# Nanobody mutants against a PadR family regulator

The target is a bacterial transcriptional regulator of the PadR family. Its site spans helices, strands and loops, combining arginines and tyrosines with a nonpolar patch.

Target sequence: MAQTFLDNWVTQVRKGLLELSILNAIRPGRRYGYDIVKSLRAMEGLVISEGTIYPILSRFRREGLVEATIEPSPDGPARRYYALTPAGVGLLRRMNAYWEQVKRGLDSTVEKENMP

Starting nanobody: EVQLVESGGGLVQPGGSLTLSCAASGFTFSDKFMAWYRQAPGKKRELVAGIDFEGLIDYADSVKGRFTISRDNAKNSVYLQMNSLRAEDTAVYYCAADNLNPTSRAEMYVYWGQGTLVTVSS

Here is the predicted structure of the unmutated complex.
């Protein structure tokens, strides 16, 4: 069924882009984990299960791509902040460059079919 | 129904050692950031050590090399080994379970124990 095919394809696209999206959400600077979740929730076209964001952040920490700090509060929940390490910045730059290459290739294919 | 019960506090000489234990119940332990905080008289409560659900550890600079945090998810327990104790380590020590991974404001919570007193004095 065409709708079943579309749903599966959209799911695979989202999975393939999730790590890129998370790293770009941290890129502006040091970010509180919940603010990362909110920014990804607001991202059009990329519907993410928010429960998967924190496990991915933890893996990025183990792999040395992000670092985390805790700002404790005497009266309330501590906040965990994330920032890209130099290795994370370098990897993200290469990931974004590759993504741009993919976008240009796909757009070129669509452009040729639309116009002589 | 949430309980965090600290034990192991007491009076100890400078240079001595103590082990604090915290037994947890009434919530999912294995996915929490488990932490020890302390509060000395007239001071704000401060983080001493924390250990997340993957075993990644964060220490306050003042205790690095002297204190060791560990957790046992099978026993729903977190521990603080305190070595080379100093007078400035005197405080009430609190166990905390913190959901550092909220997806909504309703998930922004910390559970606190009642505290155990550690006194480092001659």
């Amino acid at each position: 069924m065409a709708q079943t095919f579309l749903d599966n394809w959209v799911t695979q696209v989202r999975k393939g882009l999730l790590e890129l999206s998370i790293l770009n959400a941290i890129r502006p600077g040091r970010r509180y984990g919940y603010d990362i979740v909110k920014s990804l929730r607001a991202m059009e076209g990329l519907v993410i299960s928010e429960g998967t964001i924190y496990p991915i952040l933890s893996r990025f920490r183990r792999e040395g791509l992000v670092e985390a700090t805790i700002e404790p509060s005497p009266d309330g929940p501590a906040r965990r902040y994330y920032a890209l390490t130099p290795a994370g910045v370098g990897l993200l730059r290469r990931m974004n460059a590759y993504w741009e290459q993919v976008k240009r290739g796909l757009d070129s294919t669509v452009e040729k079919e639309n116009m002589p | 129904e949430v309980q965090l019960v600290e034990s192991g506090g007491g009076l100890v000489q400078p240079g001595g050692s103590l082990t604090l234990s915290c037994a947890a119940s009434g919530f999912t332990f294995s996915d929490k950031f488990m932490a020890w905080y302390r509060q000395a008289p007239g001071k704000k409560r401060e983080l001493v050590a924390g250990i997340d659900f993957e075993g990644l550890i964060d220490y306050a600079d003042s205790v690095k090399g002297r204190f060791t945090i560990s957790r046992d998810n099978a026993k729903n327990s977190v521990y603080l080994q305190m070595n080379s104790l100093r007078a400035e380590d005197t405080a009430v020590y609190y166990c905390a379970a913190d959901n550092l991974n909220p997806t909504s404001r309703a998930e922004m919570y910390v559970y606190w124990g009642q505290g155990t007193l550690v006194t480092v004095s001659s």

All structures and binding outcomes here come from computation, not measurement. Numbering runs sequentially along each chain rather than by an antibody scheme. Every mutation is made in the binder's current lead, initially the starting nanobody, and judged against it.

## CDR2 and CDR3 at the helices

Binder Glu54 hydrogen-bonds to target Ser58 and forms a salt bridge with Arg62. What would you anticipate from p.Glu54Ser?

Prediction: A large decline in binding. No reliable pose emerges, but serine is short and neutral, so losing the charge pairing is a plausible cause.

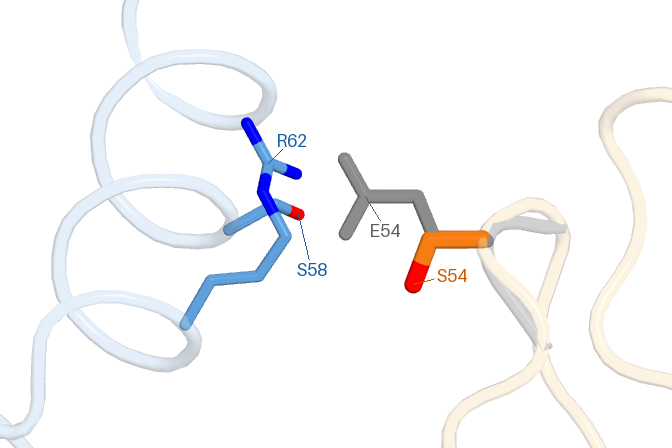
p.Glu54Ser overlaid on the lead's pose near target Ser58 and Arg62, with the old side chain gray, the new one orange and target residues blue. Each close-up shows one of several predicted models, with close polar atoms joined by dashes; only those that persist from model to model count as bonds in the text.

Binder Thr103 rests against target Glu50, and its backbone hydrogen-bonds to Arg41. Would you regret ordering p.Thr103Phe?

Prediction: Probably; binding gets much worse. The binder cannot be placed with confidence, perhaps because the ring is too bulky here.

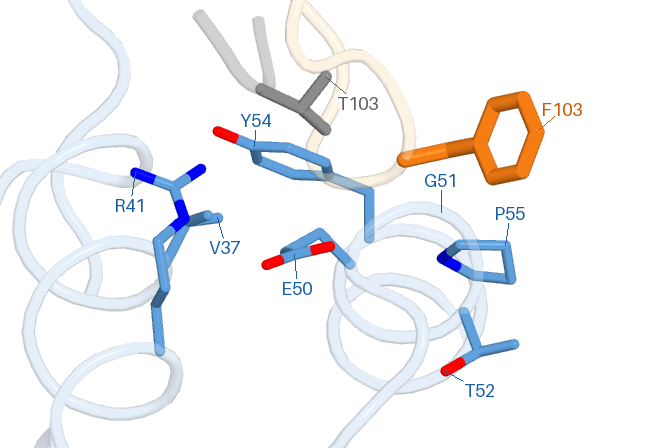
p.Thr103Phe overlaid on the lead's pose near target Arg41, Glu50 and Tyr54.

Binder Leu100 touches target Ile70, Ala78 and Arg80, while binder Asn101 meets target Tyr54. Gain, loss or no change from p.Leu100Phe/p.Asn101Tyr?

Prediction: A large loss, with no dependable pose. Two aromatic rings may crowd the interface, though neither can be blamed individually.

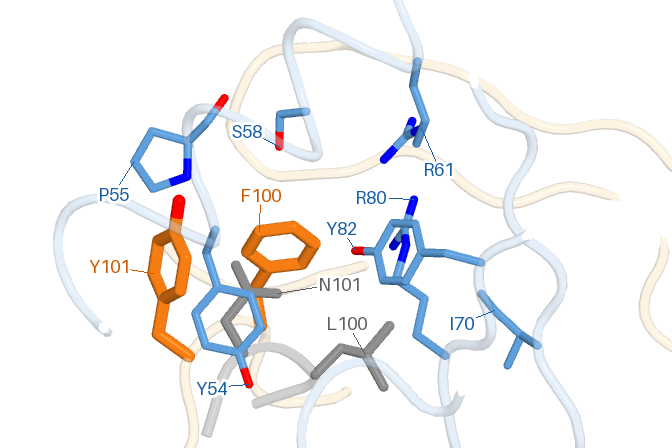
p.Leu100Phe/p.Asn101Tyr near target Tyr54, Ile70 and Arg80.

Binder Ser104 only grazes target Tyr34. Does p.Ser104Gly bind better or worse than the current lead?

Prediction: Worse, and the pose is uncertain. So faint a contact explains little; glycine may make the loop too flexible.

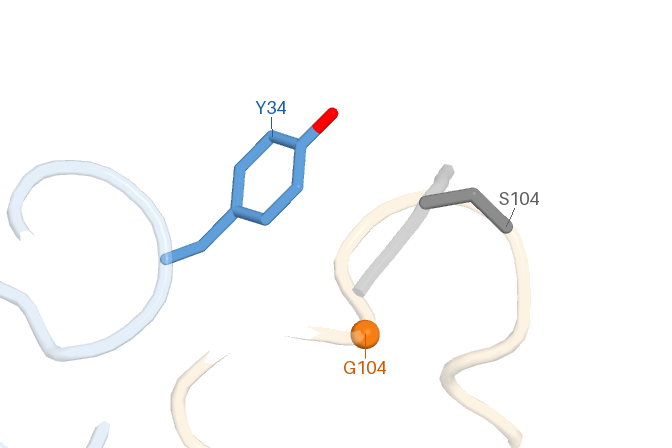
p.Ser104Gly overlaid on the lead's pose near target Tyr34.

Binder Asp58 brushes target Ile70. Binder Pro102 lies against target Tyr34 and makes a backbone hydrogen bond to Tyr54. What would you expect from p.Asp58Ser/p.Pro102Leu?

Prediction: A decline. With paired mutations and no trustworthy pose, this mutant alone cannot reveal the cause.

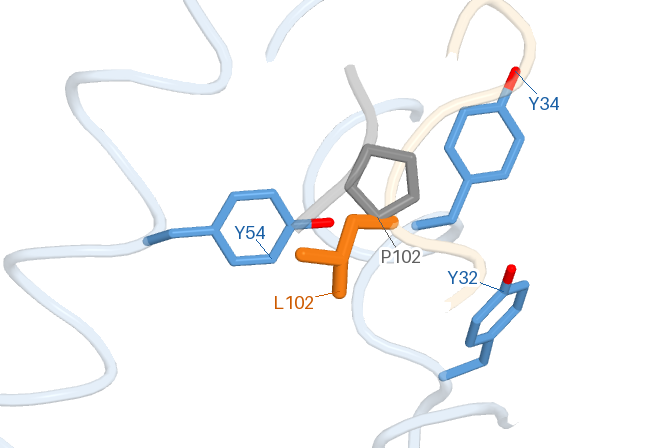
p.Pro102Leu near target Tyr32, Tyr34 and Tyr54.

Binder Asn101 leans on target Tyr54. Is p.Asn101Ala an order you would regret?

Prediction: Probably; binding drops sharply. The placement is unreliable, but alanine is likely too short to cover the tyrosine ring.

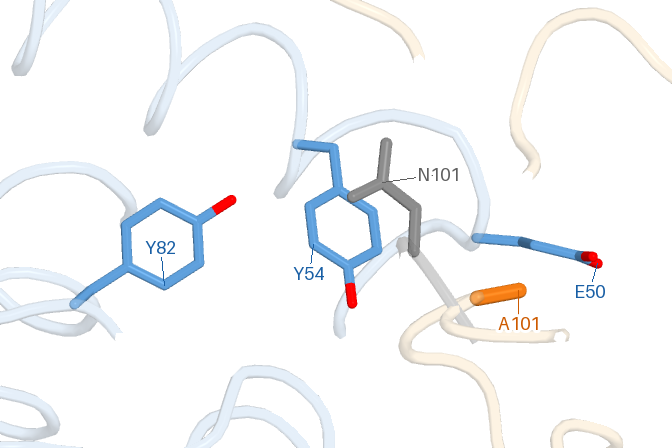
p.Asn101Ala near target Glu50, Tyr54 and Tyr82.

## The strands and their connecting loop

Binder Asp98 hydrogen-bonds to the backbone of target Ala78. Gain, loss or no change from p.Asp98Gln?

Prediction: A gain, making this the current lead. Gln98 keeps the hydrogen bond and packs against target Pro77 and Ala78, while binder Lys44 picks up target Pro74. A longer, uncharged side chain probably suits this nonpolar loop better.

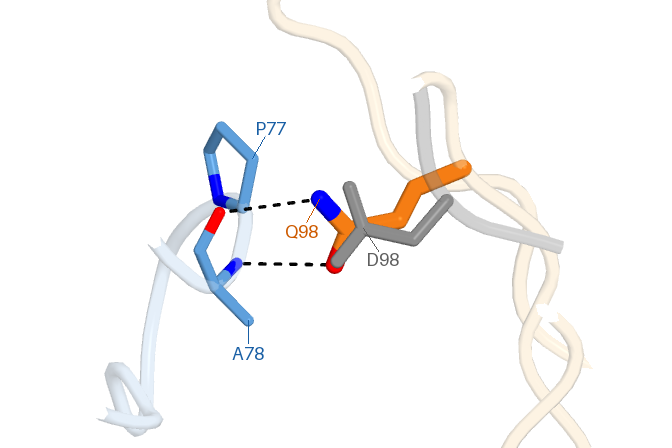
p.Asp98Gln near target Pro77 and Ala78.

Binder Asp58 now rests on target Ile70, and binder Asn101 still meets target Tyr54. Does p.Asp58Ile/p.Asn101Met bind better or worse?

Prediction: Better, and both mutations carry forward. Ile58 contacts target Ile70 and Pro72, and Met101 lies against target Tyr54. Binder Asp52, Phe53 and Glu54 gain packing with target Ile70, Arg80 and Arg61 respectively, while binder Lys44 leaves target Pro74. Matching hydrophobic surfaces probably helps, though each mutation's share is unknown.

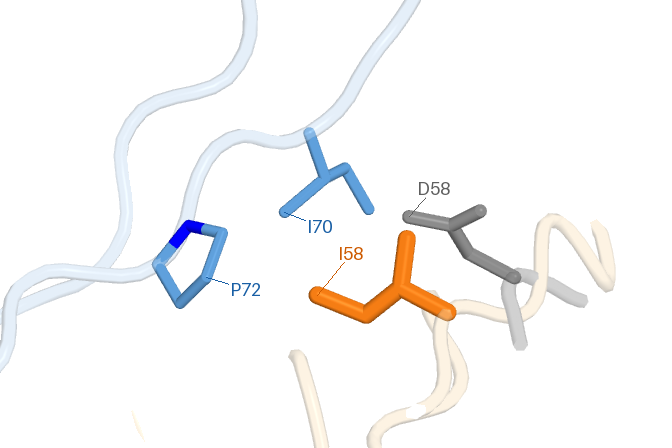
p.Asp58Ile near target Ile70 and Pro72.

## The arginine cluster and the tyrosines

Binder Glu54 now hydrogen-bonds to target Ser58, packs against Arg61 and forms salt bridges with Arg61 and Arg80. What would you anticipate from p.Glu54Leu?

Prediction: A steep decline. Leu54 merely rests on target Ser58, and binder Asp52, Phe53 and Leu56 lose packing with target Ile70, Arg80 and Thr69 respectively. Serine and leucine both fare badly, suggesting that the negative charge matters.

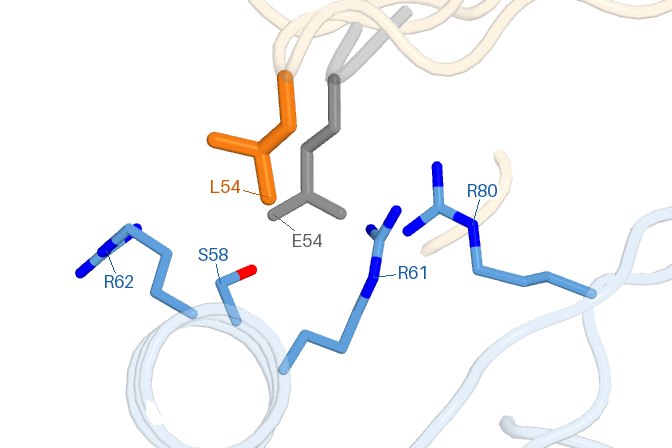
p.Glu54Leu near target Ser58, Arg61, Arg62 and Arg80.

Binder Pro102 touches target Tyr34, with a backbone hydrogen bond to Tyr54. Would you regret ordering p.Pro102Leu alone?

Prediction: Not really; binding is about the same, and the current lead stays. Leu102 preserves both interactions, which may explain the tolerance. Binder Arg105 gains a backbone hydrogen bond to target Tyr34, while binder Thr103 loses target Tyr54. This casts suspicion on p.Asp58Ser in the earlier pair, although the background differs.

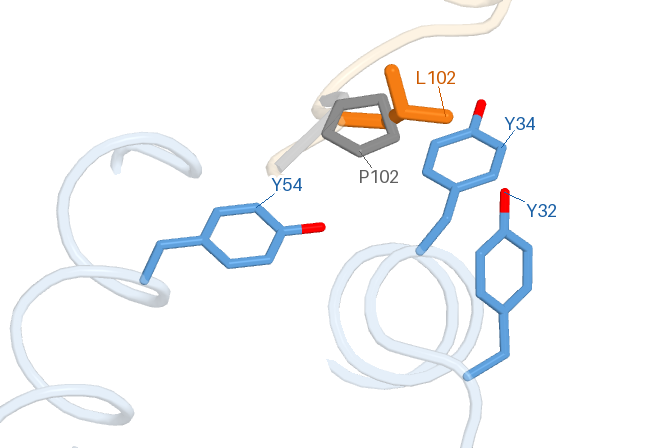
p.Pro102Leu beside target Tyr32, Tyr34 and Tyr54.

Binder Asp52 touches target Ile70 and forms a salt bridge with Arg80; binder Pro102 engages target Tyr34 and Tyr54. Gain, loss or no change from p.Asp52Tyr/p.Pro102Leu?

Prediction: A large loss, leaving no credible pose. Since Leu102 alone is tolerated, Tyr52 is the likely cause, removing a charge pair while adding bulk.

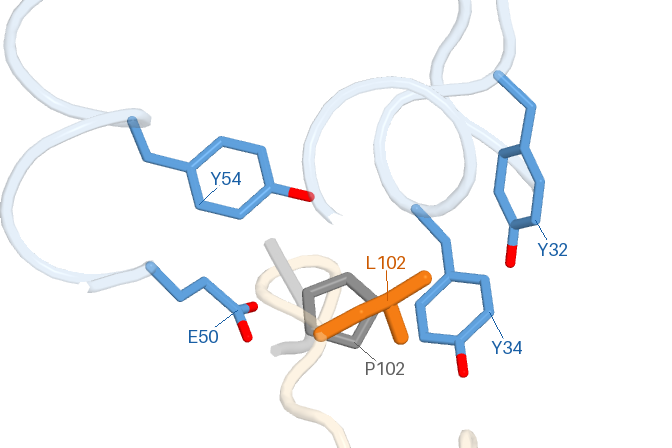
p.Pro102Leu near target Tyr32, Tyr34, Glu50 and Tyr54.

Binder Met101 and Thr103 both touch target Tyr54; Thr103 also meets target Glu50 and hydrogen-bonds through its backbone to Arg41. Does p.Met101Ser/p.Thr103Pro bind better or worse?

Prediction: Far worse. Ser101 scarcely reaches target Tyr54, Pro103 retains only target Glu50, and binder Met108 loses target Tyr34. Serine probably offers too little surface and proline may distort the loop, but their effects cannot be separated.

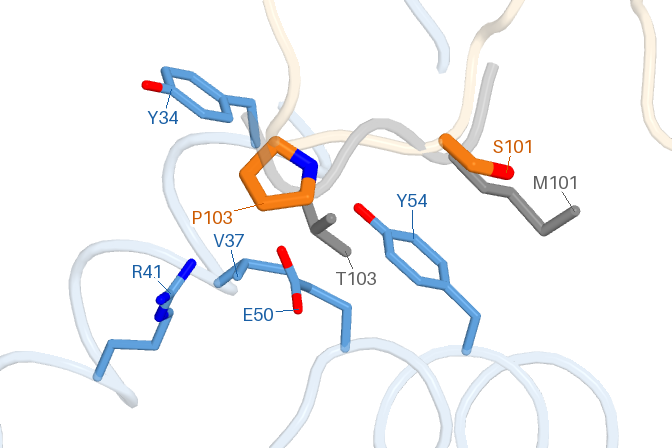
p.Met101Ser/p.Thr103Pro near target Tyr34, Arg41, Glu50 and Tyr54.

Binder Phe53 lies against target Arg80. What would you expect from p.Phe53Glu?

Prediction: An improvement, which becomes the current lead. Glu53 forms a salt bridge with target Arg80, and binder Asp52 gains one with target Arg61. Binder Glu54 gives up its bridges to both, and binder Leu56 loses target Thr69. Another acid probably complements this positive cluster better than a ring does.

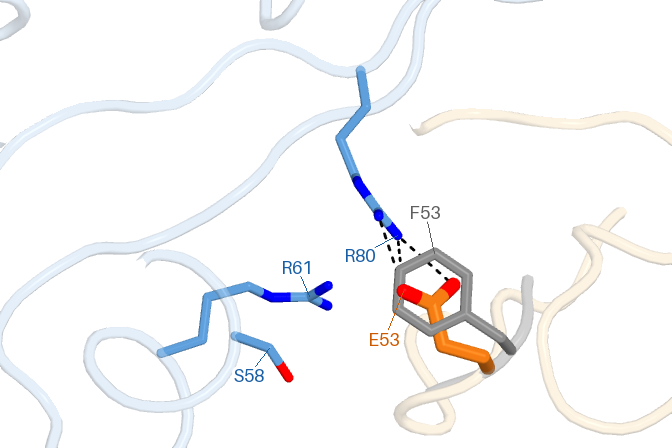
p.Phe53Glu near target Ser58, Arg61 and Arg80.

## The CDR3 flank and CDR1

Binder Ser104 and Tyr109 skim target Tyr34 and Pro77 respectively. Would you regret ordering p.Ser104Asp/p.Tyr109His?

Prediction: Not really; binding is essentially unchanged, and neither mutation is kept. Asp104 hydrogen-bonds to target Tyr34, forms a salt bridge with Arg41, and meets Glu50 through packing and a backbone hydrogen bond. His109 has no stable contact, while binder Gln98 gains packing with target Ala78. The gains may be offset by repulsion from Glu50, and by binder Thr103 losing its bond to target Arg41 and binder Met108 leaving target Tyr34.

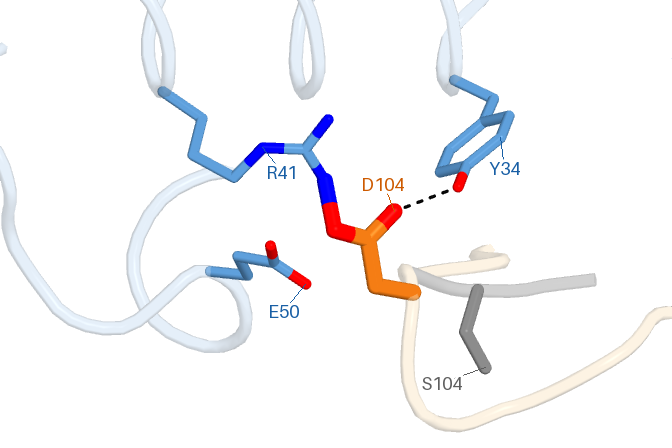
p.Ser104Asp near target Tyr34, Arg41 and Glu50.

Binder Tyr109 hardly reaches target Pro77. Gain, loss or no change from p.Tyr109Thr?

Prediction: Essentially no change, so the current lead stays. Thr109 makes no lasting contact, and binder Gln98 again gains packing with target Ala78. Position 109 appears peripheral.

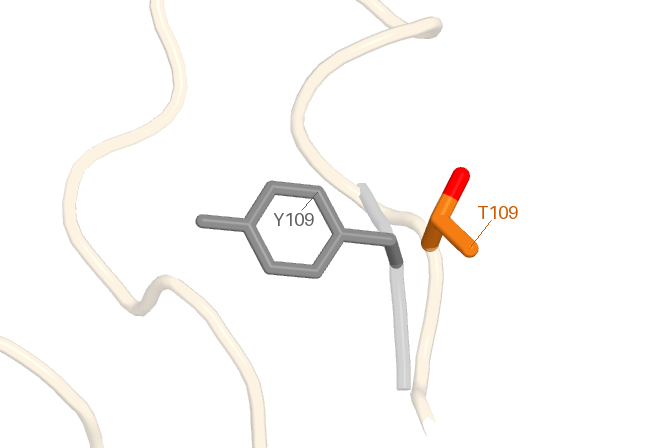
p.Tyr109Thr, with no target residue close enough to draw.

Binder Phe33 sits against target Ile70 and Ala78. Does p.Phe33Asp bind better or worse?

Prediction: Far worse, with no convincing pose. A short, charged side chain is probably a poor partner for this nonpolar patch.

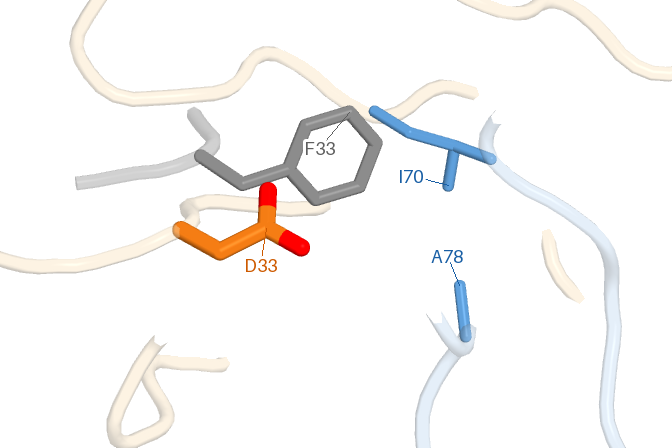
p.Phe33Asp near target Ile70 and Ala78.

## The whole interface

The best design carries p.Phe53Glu/p.Asp58Ile/p.Asp98Gln/p.Asn101Met. It is predicted to bind far better than the start, with a confidently modelled interface.

Final sequence: EVQLVESGGGLVQPGGSLTLSCAASGFTFSDKFMAWYRQAPGKKRELVAGIDEEGLIIYADSVKGRFTISRDNAKNSVYLQMNSLRAEDTAVYYCAAQNLMPTSRAEMYVYWGQGTLVTVSS

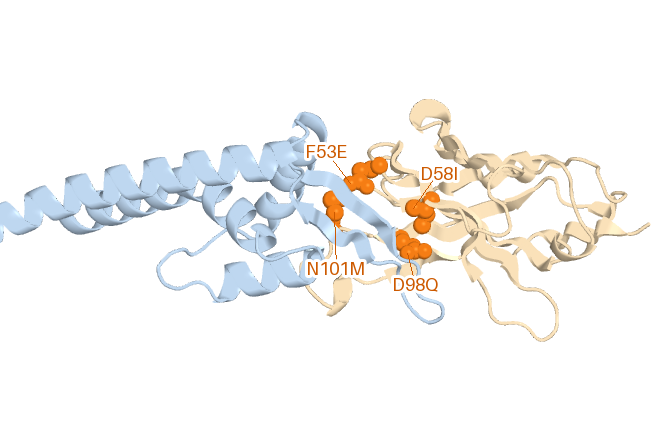
The final complex, with the target pale blue, the binder pale orange and side chains that differ from the start as orange spheres.

The predictions favor acids at binder positions 52, 53 and 54, facing target Arg61, Arg62 and Arg80. Around target Ile70 they favor hydrophobic side chains, supplied by binder Phe33, Leu56, Ile58 and Leu100. In CDR3, neutral Gln98 suits target Pro77 and Ala78, while Met101 covers target Tyr54, although its benefit is seen only together with Ile58. Binder positions 102 and 103 add backbone hydrogen bonds.

Leucine at binder position 102 and substitutions at 109 appear tolerated without helping. The predictions argue against removing the acids at 52 or 54, putting aspartate at 33, shortening 101, or placing phenylalanine at 103 or glycine at 104. Aromatics at 100 and 101 and proline at 103 are also suspect, though each appears only in a double mutant.